Student: The target is a RelE/StbE family addiction module toxin from Lactobacillaceae.

Target sequence: MRYQYKPRKSFERNLAYLAQLDITIIDEVKDAISILLDGDILPDDFHDHELEGNYTGYREFHLRDTPKGQQPTETTDIVVIYKVNNQDLVLVAVNIGSHKKLFHGRYHKKR

Starting binder: MSEEELDALDEEKEKNKTYSKEEWEEAFDVTERNVLAGGAAGLSPEETDRLFMAALRAYEAEVYRRRQ

Predicted starting complex, target first:
Amino acid sequence: MRYQYKPRKSFERNLAYLAQLDITIIDEVKDAISILLDGDILPDDFHDHELEGNYTGYREFHLRDTPKGQQPTETTDIVVIYKVNNQDLVLVAVNIGSHKKLFHGRYHKKR
Amino acid sequence: MSEEELDALDEEKEKNKTYSKEEWEEAFDVTERNVLAGGAAGLSPEETDRLFMAALRAYEAEVYRRRQ
């Protein structure tokens, strides 16, 4: 394992919340995080990429994407936000949730 | 979200926890067990959140004790 794991409380709280809705989310997150902790590249379907703007220095991947023709829900649209500290070899699990929750819903930018 | 908003959502800054492989896998097991137990007990969402966060803090304390 190349990186140590450092979960933020927001990630822990939201993971537990999602697991209440669908317990299998825990294993999906665990598998994806394990790949990143080994220093490996996630499979293409995760769409792992750097964030920009106010989120410069953070990355995200798609744990789940809503199937075509359906409206996103909290369990069909799931994104993980993370940050890699290569100086200390730590992966920070920052947050997890839907695009709406993480970027537009409950966590709106302040005015 | 701004970086400040992401940091504000992270309510802890006290126990700066980093986990090894076995420890982080066990932390996920702790979360899973408590989610299943809370569901079986029929807890409200607010009670469930408190239960899960308390369980994670207890696990942090357990890891600290093991390292002593």

Tutor: All structures and binding effects discussed here are computed predictions, not experimental measurements.

Student: The first step is Trp24Asp. The binder's Trp24 rests against target Met1, Tyr5, Lys30, Ile33, Ser34 and Leu37. What happens?

Tutor: Predicted binding is greatly reduced, and the variant cannot be placed reliably on the target. This largely nonpolar patch probably accommodates a small, charged side chain poorly. The starting design remains the parent, the best so far, on which each step builds.

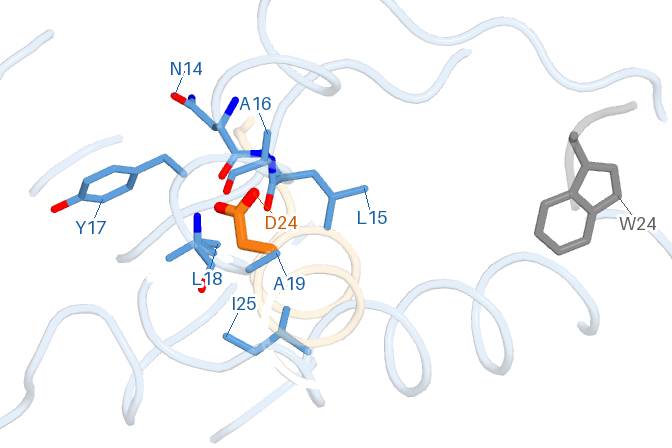
Trp24Asp is overlaid on the parent's pose near target Leu15, Ala16 and Tyr17, with the old side chain gray, the new one orange and target residues blue. These views use one predicted model apiece and draw its polar contacts as dashes; the text follows the consensus of the predictions, so the two can differ.

Student: What about Lys17Arg with Leu36Val? Lys17 touches target Pro7 and forms a salt bridge with Glu12, while Leu36 contacts target Ile23.

Tutor: Predicted binding is essentially unchanged, so the parent stays. Arg17 sits near the target's similarly charged Lys9, and Val36 only grazes Ile23, suggesting that the original contacts are dispensable.

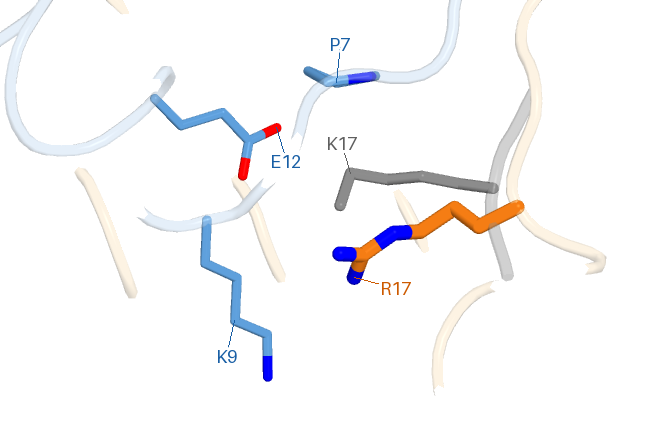
Lys17Arg is shown with target Pro7, Lys9 and Glu12.

Student: Next come Trp24Met, in that nonpolar patch, and Glu60Arg, where the binder's glutamate lies close to target Glu12.

Tutor: Predicted affinity is much higher, and this becomes the parent. Met24 retains contact with target Tyr5, Ile33, Ser34 and Leu37, while Arg60 forms a salt bridge with Glu12. Turning repulsion into attraction plausibly helps, but the substitutions' contributions cannot be separated.

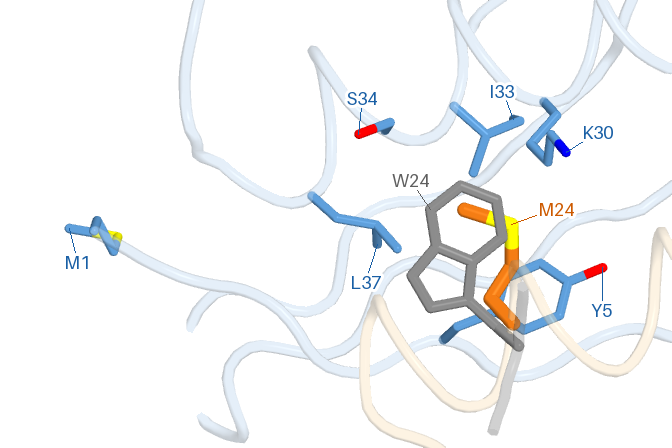
Trp24Met is shown with target Met1, Tyr5, Lys30, Ile33, Ser34 and Leu37.

Student: And Phe28Leu? This ring on the binder's second helix nestles among target Phe11, Leu15, Ile26, Val29 and Lys30.

Tutor: It is computed to be roughly neutral, and Phe28 stays. Leucine keeps only Lys30 of those neighbors, so the contacts do not explain the tolerance.

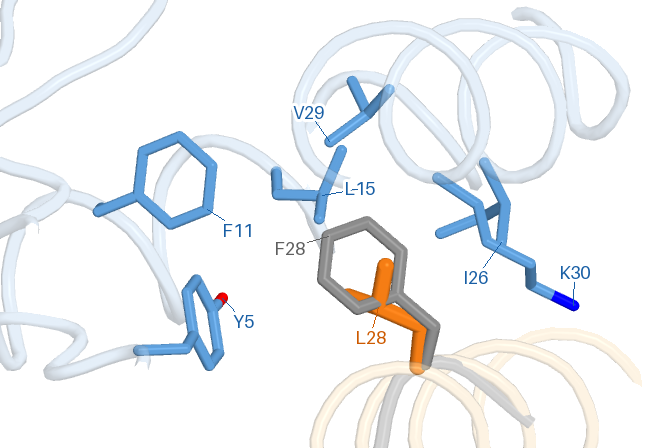
Phe28Leu is shown with target Phe11, Leu15, Ile26, Val29 and Lys30.

Student: Binder Glu25 also leans on target Lys30. How does Glu25Tyr fare?

Tutor: Predicted affinity is about the same, leaving the parent in place. Tyrosine keeps that contact and adds a hydrogen bond to target Ser34, with no evident net benefit.

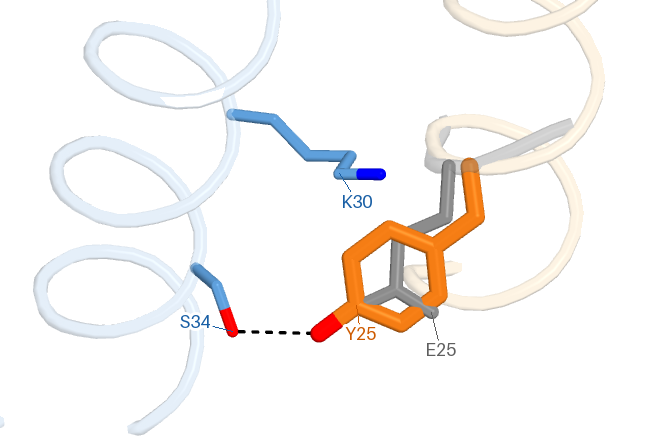
Glu25Tyr appears beside target Lys30 and Ser34.

Student: What of Met24Gln with Arg60His? Met24 occupies the nonpolar patch, and Arg60 pairs with target Glu12.

Tutor: Together they are computed to be strongly unfavorable, and both are dropped. Gln24 stays in the patch and hydrogen-bonds to the backbone of target Lys30; His60 hydrogen-bonds to Glu12 instead of forming a salt bridge. Burying a polar amide, losing the charge pair, or both could be responsible.

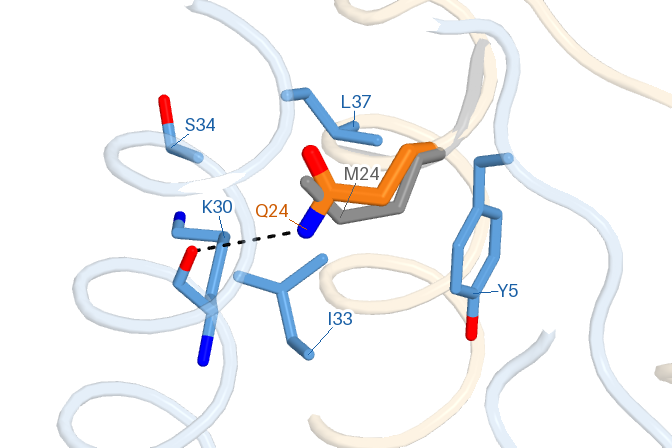
Met24Gln is shown with target Tyr5, Lys30, Ile33, Ser34 and Leu37.

Student: Binder Glu32 touches target Ile23 and Ile26, near the negative Asp27. What does Glu32Ile do?

Tutor: Predicted binding is reduced, so Glu32 stays. Isoleucine contacts those same residues, but binder Asp29 now lies near Asp27, Met24 loses target Leu37, and Phe28 loses target Phe11. These shifts may outweigh any relief from local repulsion.

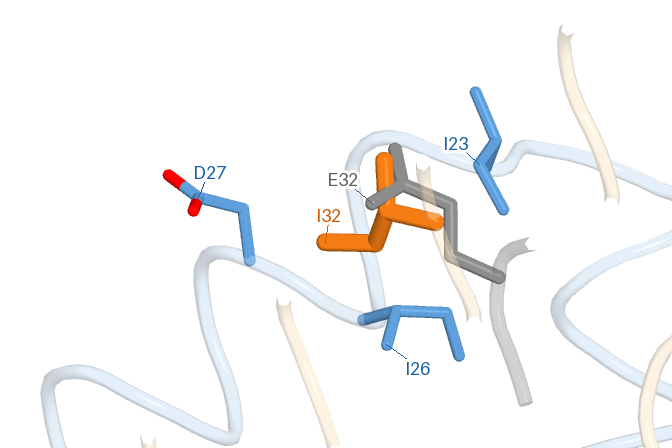
Glu32Ile appears with target Ile23, Ile26 and Asp27.

Student: And Met24Asp alone, replacing the methionine against target Tyr5, Ile33, Ser34 and Leu37?

Tutor: Predicted affinity is far lower, and Met24 is kept. Again aspartate yields no dependable bound arrangement, supporting the inference that this position needs a nonpolar side chain.

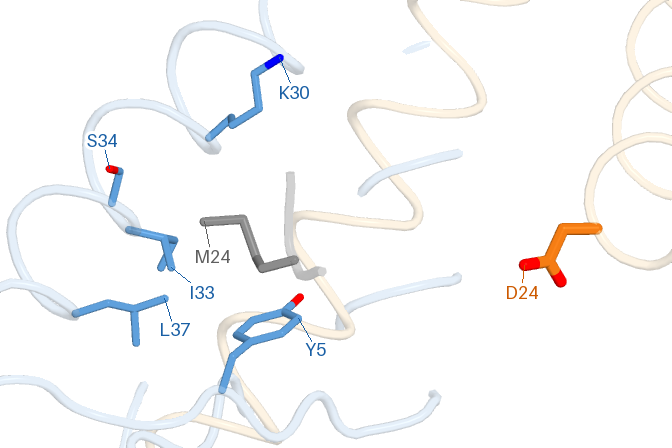
Met24Asp is overlaid on the parent's pose with target Tyr5, Lys30, Ile33, Ser34 and Leu37.

Student: In the current parent, the loop residue Lys17 only brushes target Lys6. What about Lys17Leu?

Tutor: Predicted binding is improved, and Leu17 is carried forward. It too hardly reaches Lys6, but binder Ser20 gains a backbone hydrogen bond to target Gln4, and Met53 meets target Arg13. The benefit may be indirect, through how the loop settles.

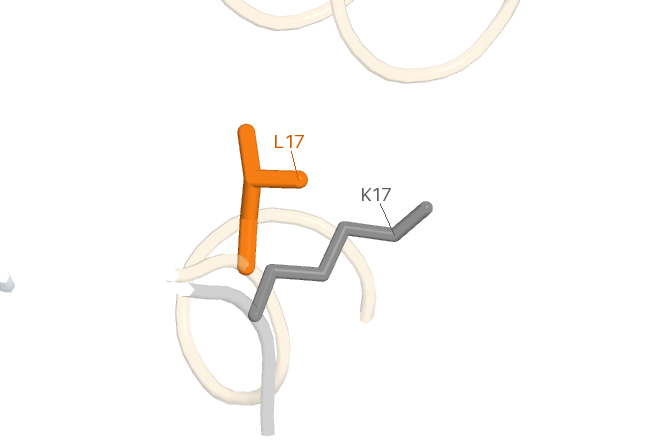
Lys17Leu is shown with no target residue close enough to draw.

Student: Asp49, on the binder's third helix, forms a salt bridge with target Arg13. How does Asp49Thr compare?

Tutor: Predicted binding holds about level, and the parent stays. Threonine gives up the bridge and just skims target Gln20, so that charge pair seems to contribute little.

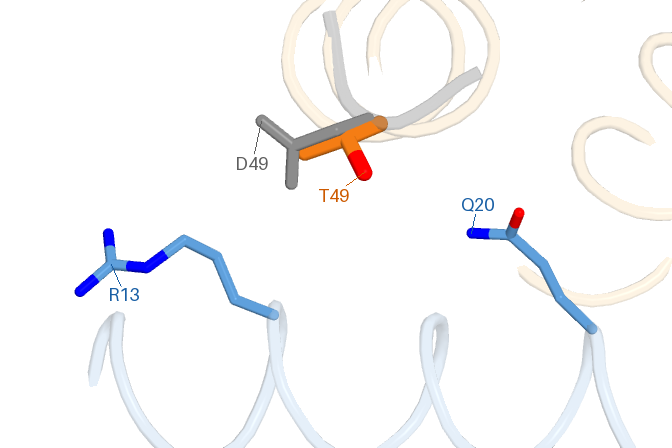
Asp49Thr appears with target Arg13 and Gln20.

Student: And Leu56His, where the leucine lies against target Glu12?

Tutor: Computed affinity hardly moves, so Leu56 remains. Histidine touches the same glutamate and apparently serves about as well.

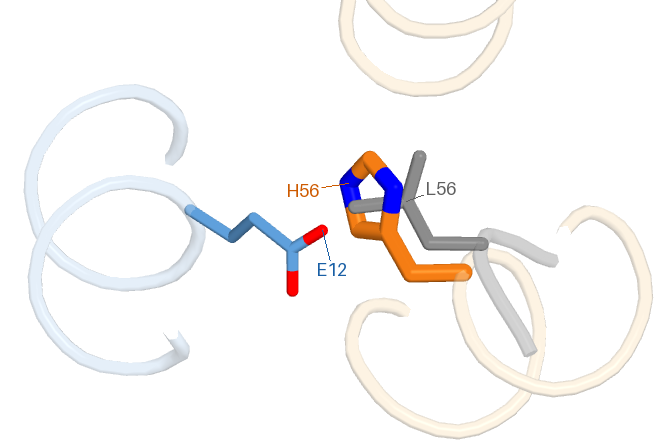
Leu56His is shown beside target Glu12.

Student: The next step combines Asp29Ser and Arg60Lys. The old residues form salt bridges with target Lys30 and Glu12, respectively.

Tutor: The pair is computed to be about neutral and is not retained. Ser29 has no lasting target contact, while Lys60 preserves the bridge. Either positive side chain seems to suit position 60.

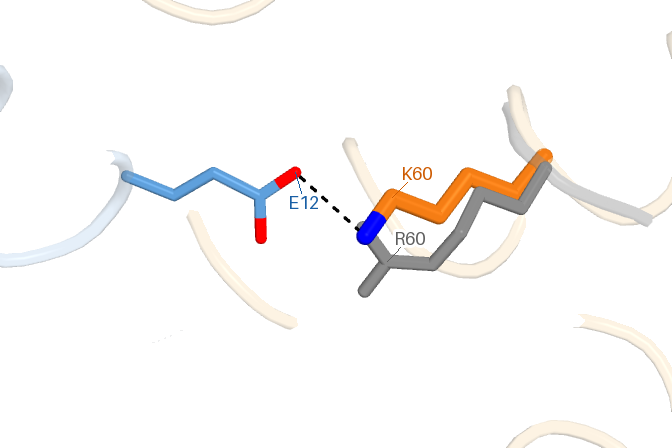
Arg60Lys is shown beside target Glu12.

Student: Binder Pro45 scarcely reaches target Gln20. What happens with Pro45Phe?

Tutor: Predicted binding is effectively unchanged, and proline stays. The ring lies against target Tyr17 and Gln20, a reminder that added contact need not help.

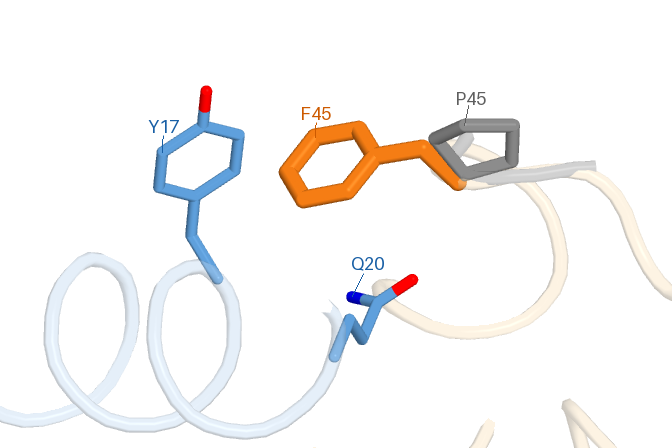
Pro45Phe appears with target Tyr17 and Gln20.

Student: What about Phe52Val? That phenylalanine contacts target Arg13 and Ala16.

Tutor: Predicted affinity is higher, making this the parent. Valine keeps the Ala16 contact, binder Met53 reaches target Glu12, and Asp49 trades its salt bridge for a hydrogen bond to target Gln20. A smaller side chain may let the third helix seat more comfortably.

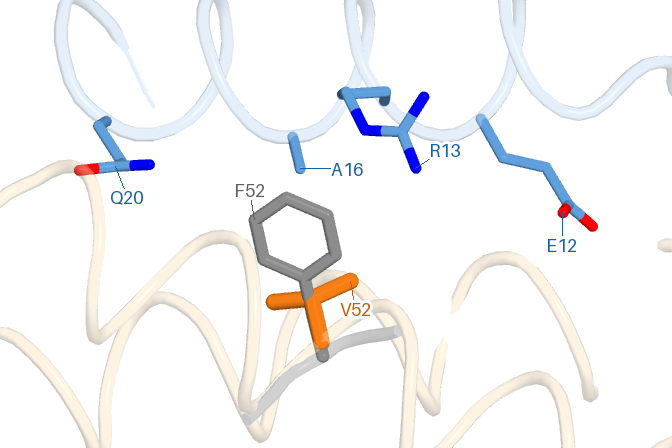
Phe52Val is shown with target Glu12, Arg13, Ala16 and Gln20.

Student: Next are Tyr19Phe and Lys21Gln. Tyr19 touches target Tyr5 and Pro7, bonding backbone to backbone with Tyr5. Lys21 contacts target Ser34 and Leu37 and pairs with Asp38.

Tutor: There is little change in predicted binding, and neither is kept. Phe19 preserves the tyrosine's contacts, while Gln21 retains only Leu37. Neither the hydroxyl nor the salt bridge appears essential.

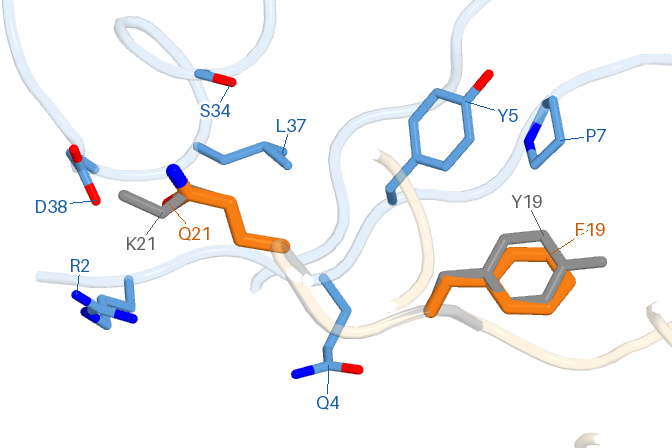
Tyr19Phe and Lys21Gln appear with target Tyr5, Pro7, Ser34, Leu37 and Asp38.

Student: Glu14, on the binder's first helix, has no persistent target contact. What does Glu14Tyr do?

Tutor: It is computed to be favorable and joins the parent. Tyr14 makes a backbone hydrogen bond to target Lys6. Binder Asp7 and Asp10 now touch target Lys9, and Asp7 pairs with target Arg13. The helix may sit better, though the contacts do not show why tyrosine in particular helps.

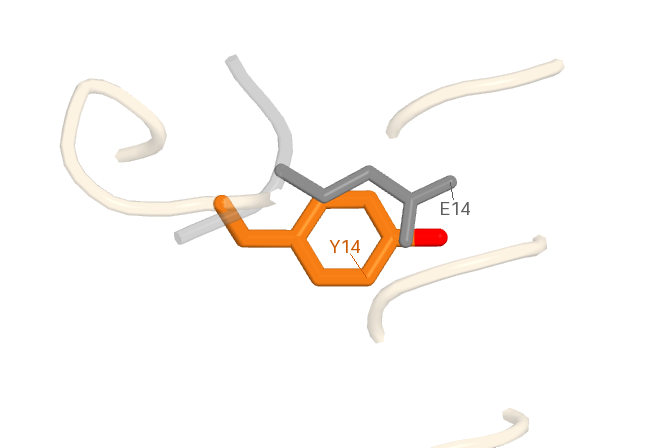
Glu14Tyr is shown with no target residue close enough to draw.

Student: And Glu22Val with Asp49Leu? Glu22 grazes target Arg2, and Asp49 hydrogen-bonds to target Gln20.

Tutor: Predicted affinity is much the same, so the parent stands. Val22 makes no consistent contact, while Leu49 rests on target Ala16 and Tyr17, perhaps offsetting the lost hydrogen bond.

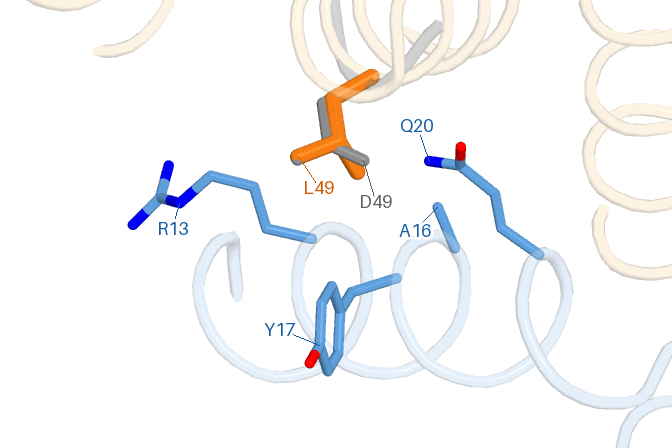
Asp49Leu appears with target Arg13, Ala16, Tyr17 and Gln20.

Student: How about Pro45Gln, at the proline that lightly touches target Gln20?

Tutor: Predicted binding is practically unchanged, and proline is retained. Glutamine reaches target Tyr17, as phenylalanine does, suggesting that this contact adds little.

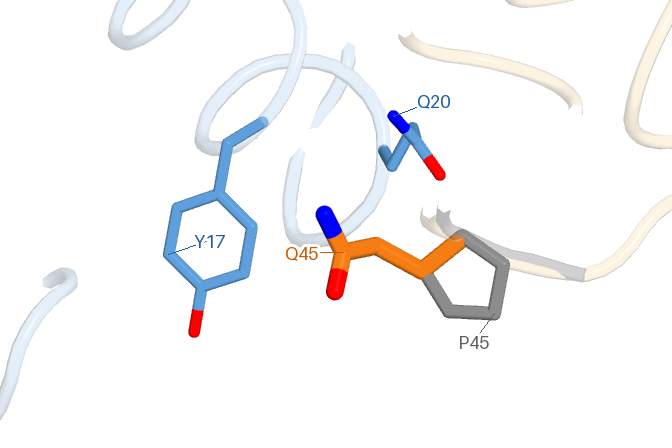
Pro45Gln appears with target Tyr17 and Gln20.

Student: Which design is best overall?

Tutor: The one carrying Glu14Tyr, Lys17Leu, Trp24Met, Phe52Val and Glu60Arg, whose predicted binding is greatly improved over the start.

Its sequence: MSEEELDALDEEKYKNLTYSKEEMEEAFDVTERNVLAGGAAGLSPEETDRLVMAALRAYRAEVYRRRQ

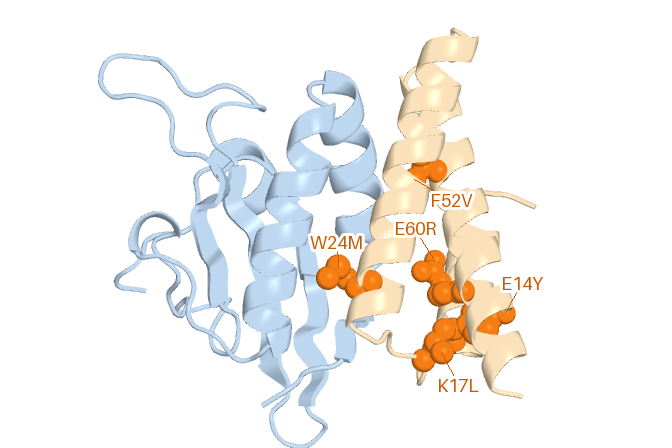
The final complex shows the target in pale blue and the binder in pale orange, with side chains that differ from the start as orange spheres.

Student: So what does this target want from a binder?

Tutor: The predictions favor a sizeable nonpolar side chain, such as methionine, at binder position 24, against target Tyr5, Ile33 and Leu37, together with arginine or lysine at 60, opposite target Glu12. They also favor compact valine at 52, by target Ala16, and tyrosine at 14 and leucine at 17, where the binder makes backbone hydrogen bonds along the target strand from Gln4 to Lys6.

Binder Tyr19 and Phe28 supply further packing, although phenylalanine at 19 and leucine at 28 are tolerated. Extra contacts from positions 25, 45 and 49 bring no clear predicted gain. The predictions argue against aspartate at 24, glutamine there combined with histidine at 60, and isoleucine in place of Glu32.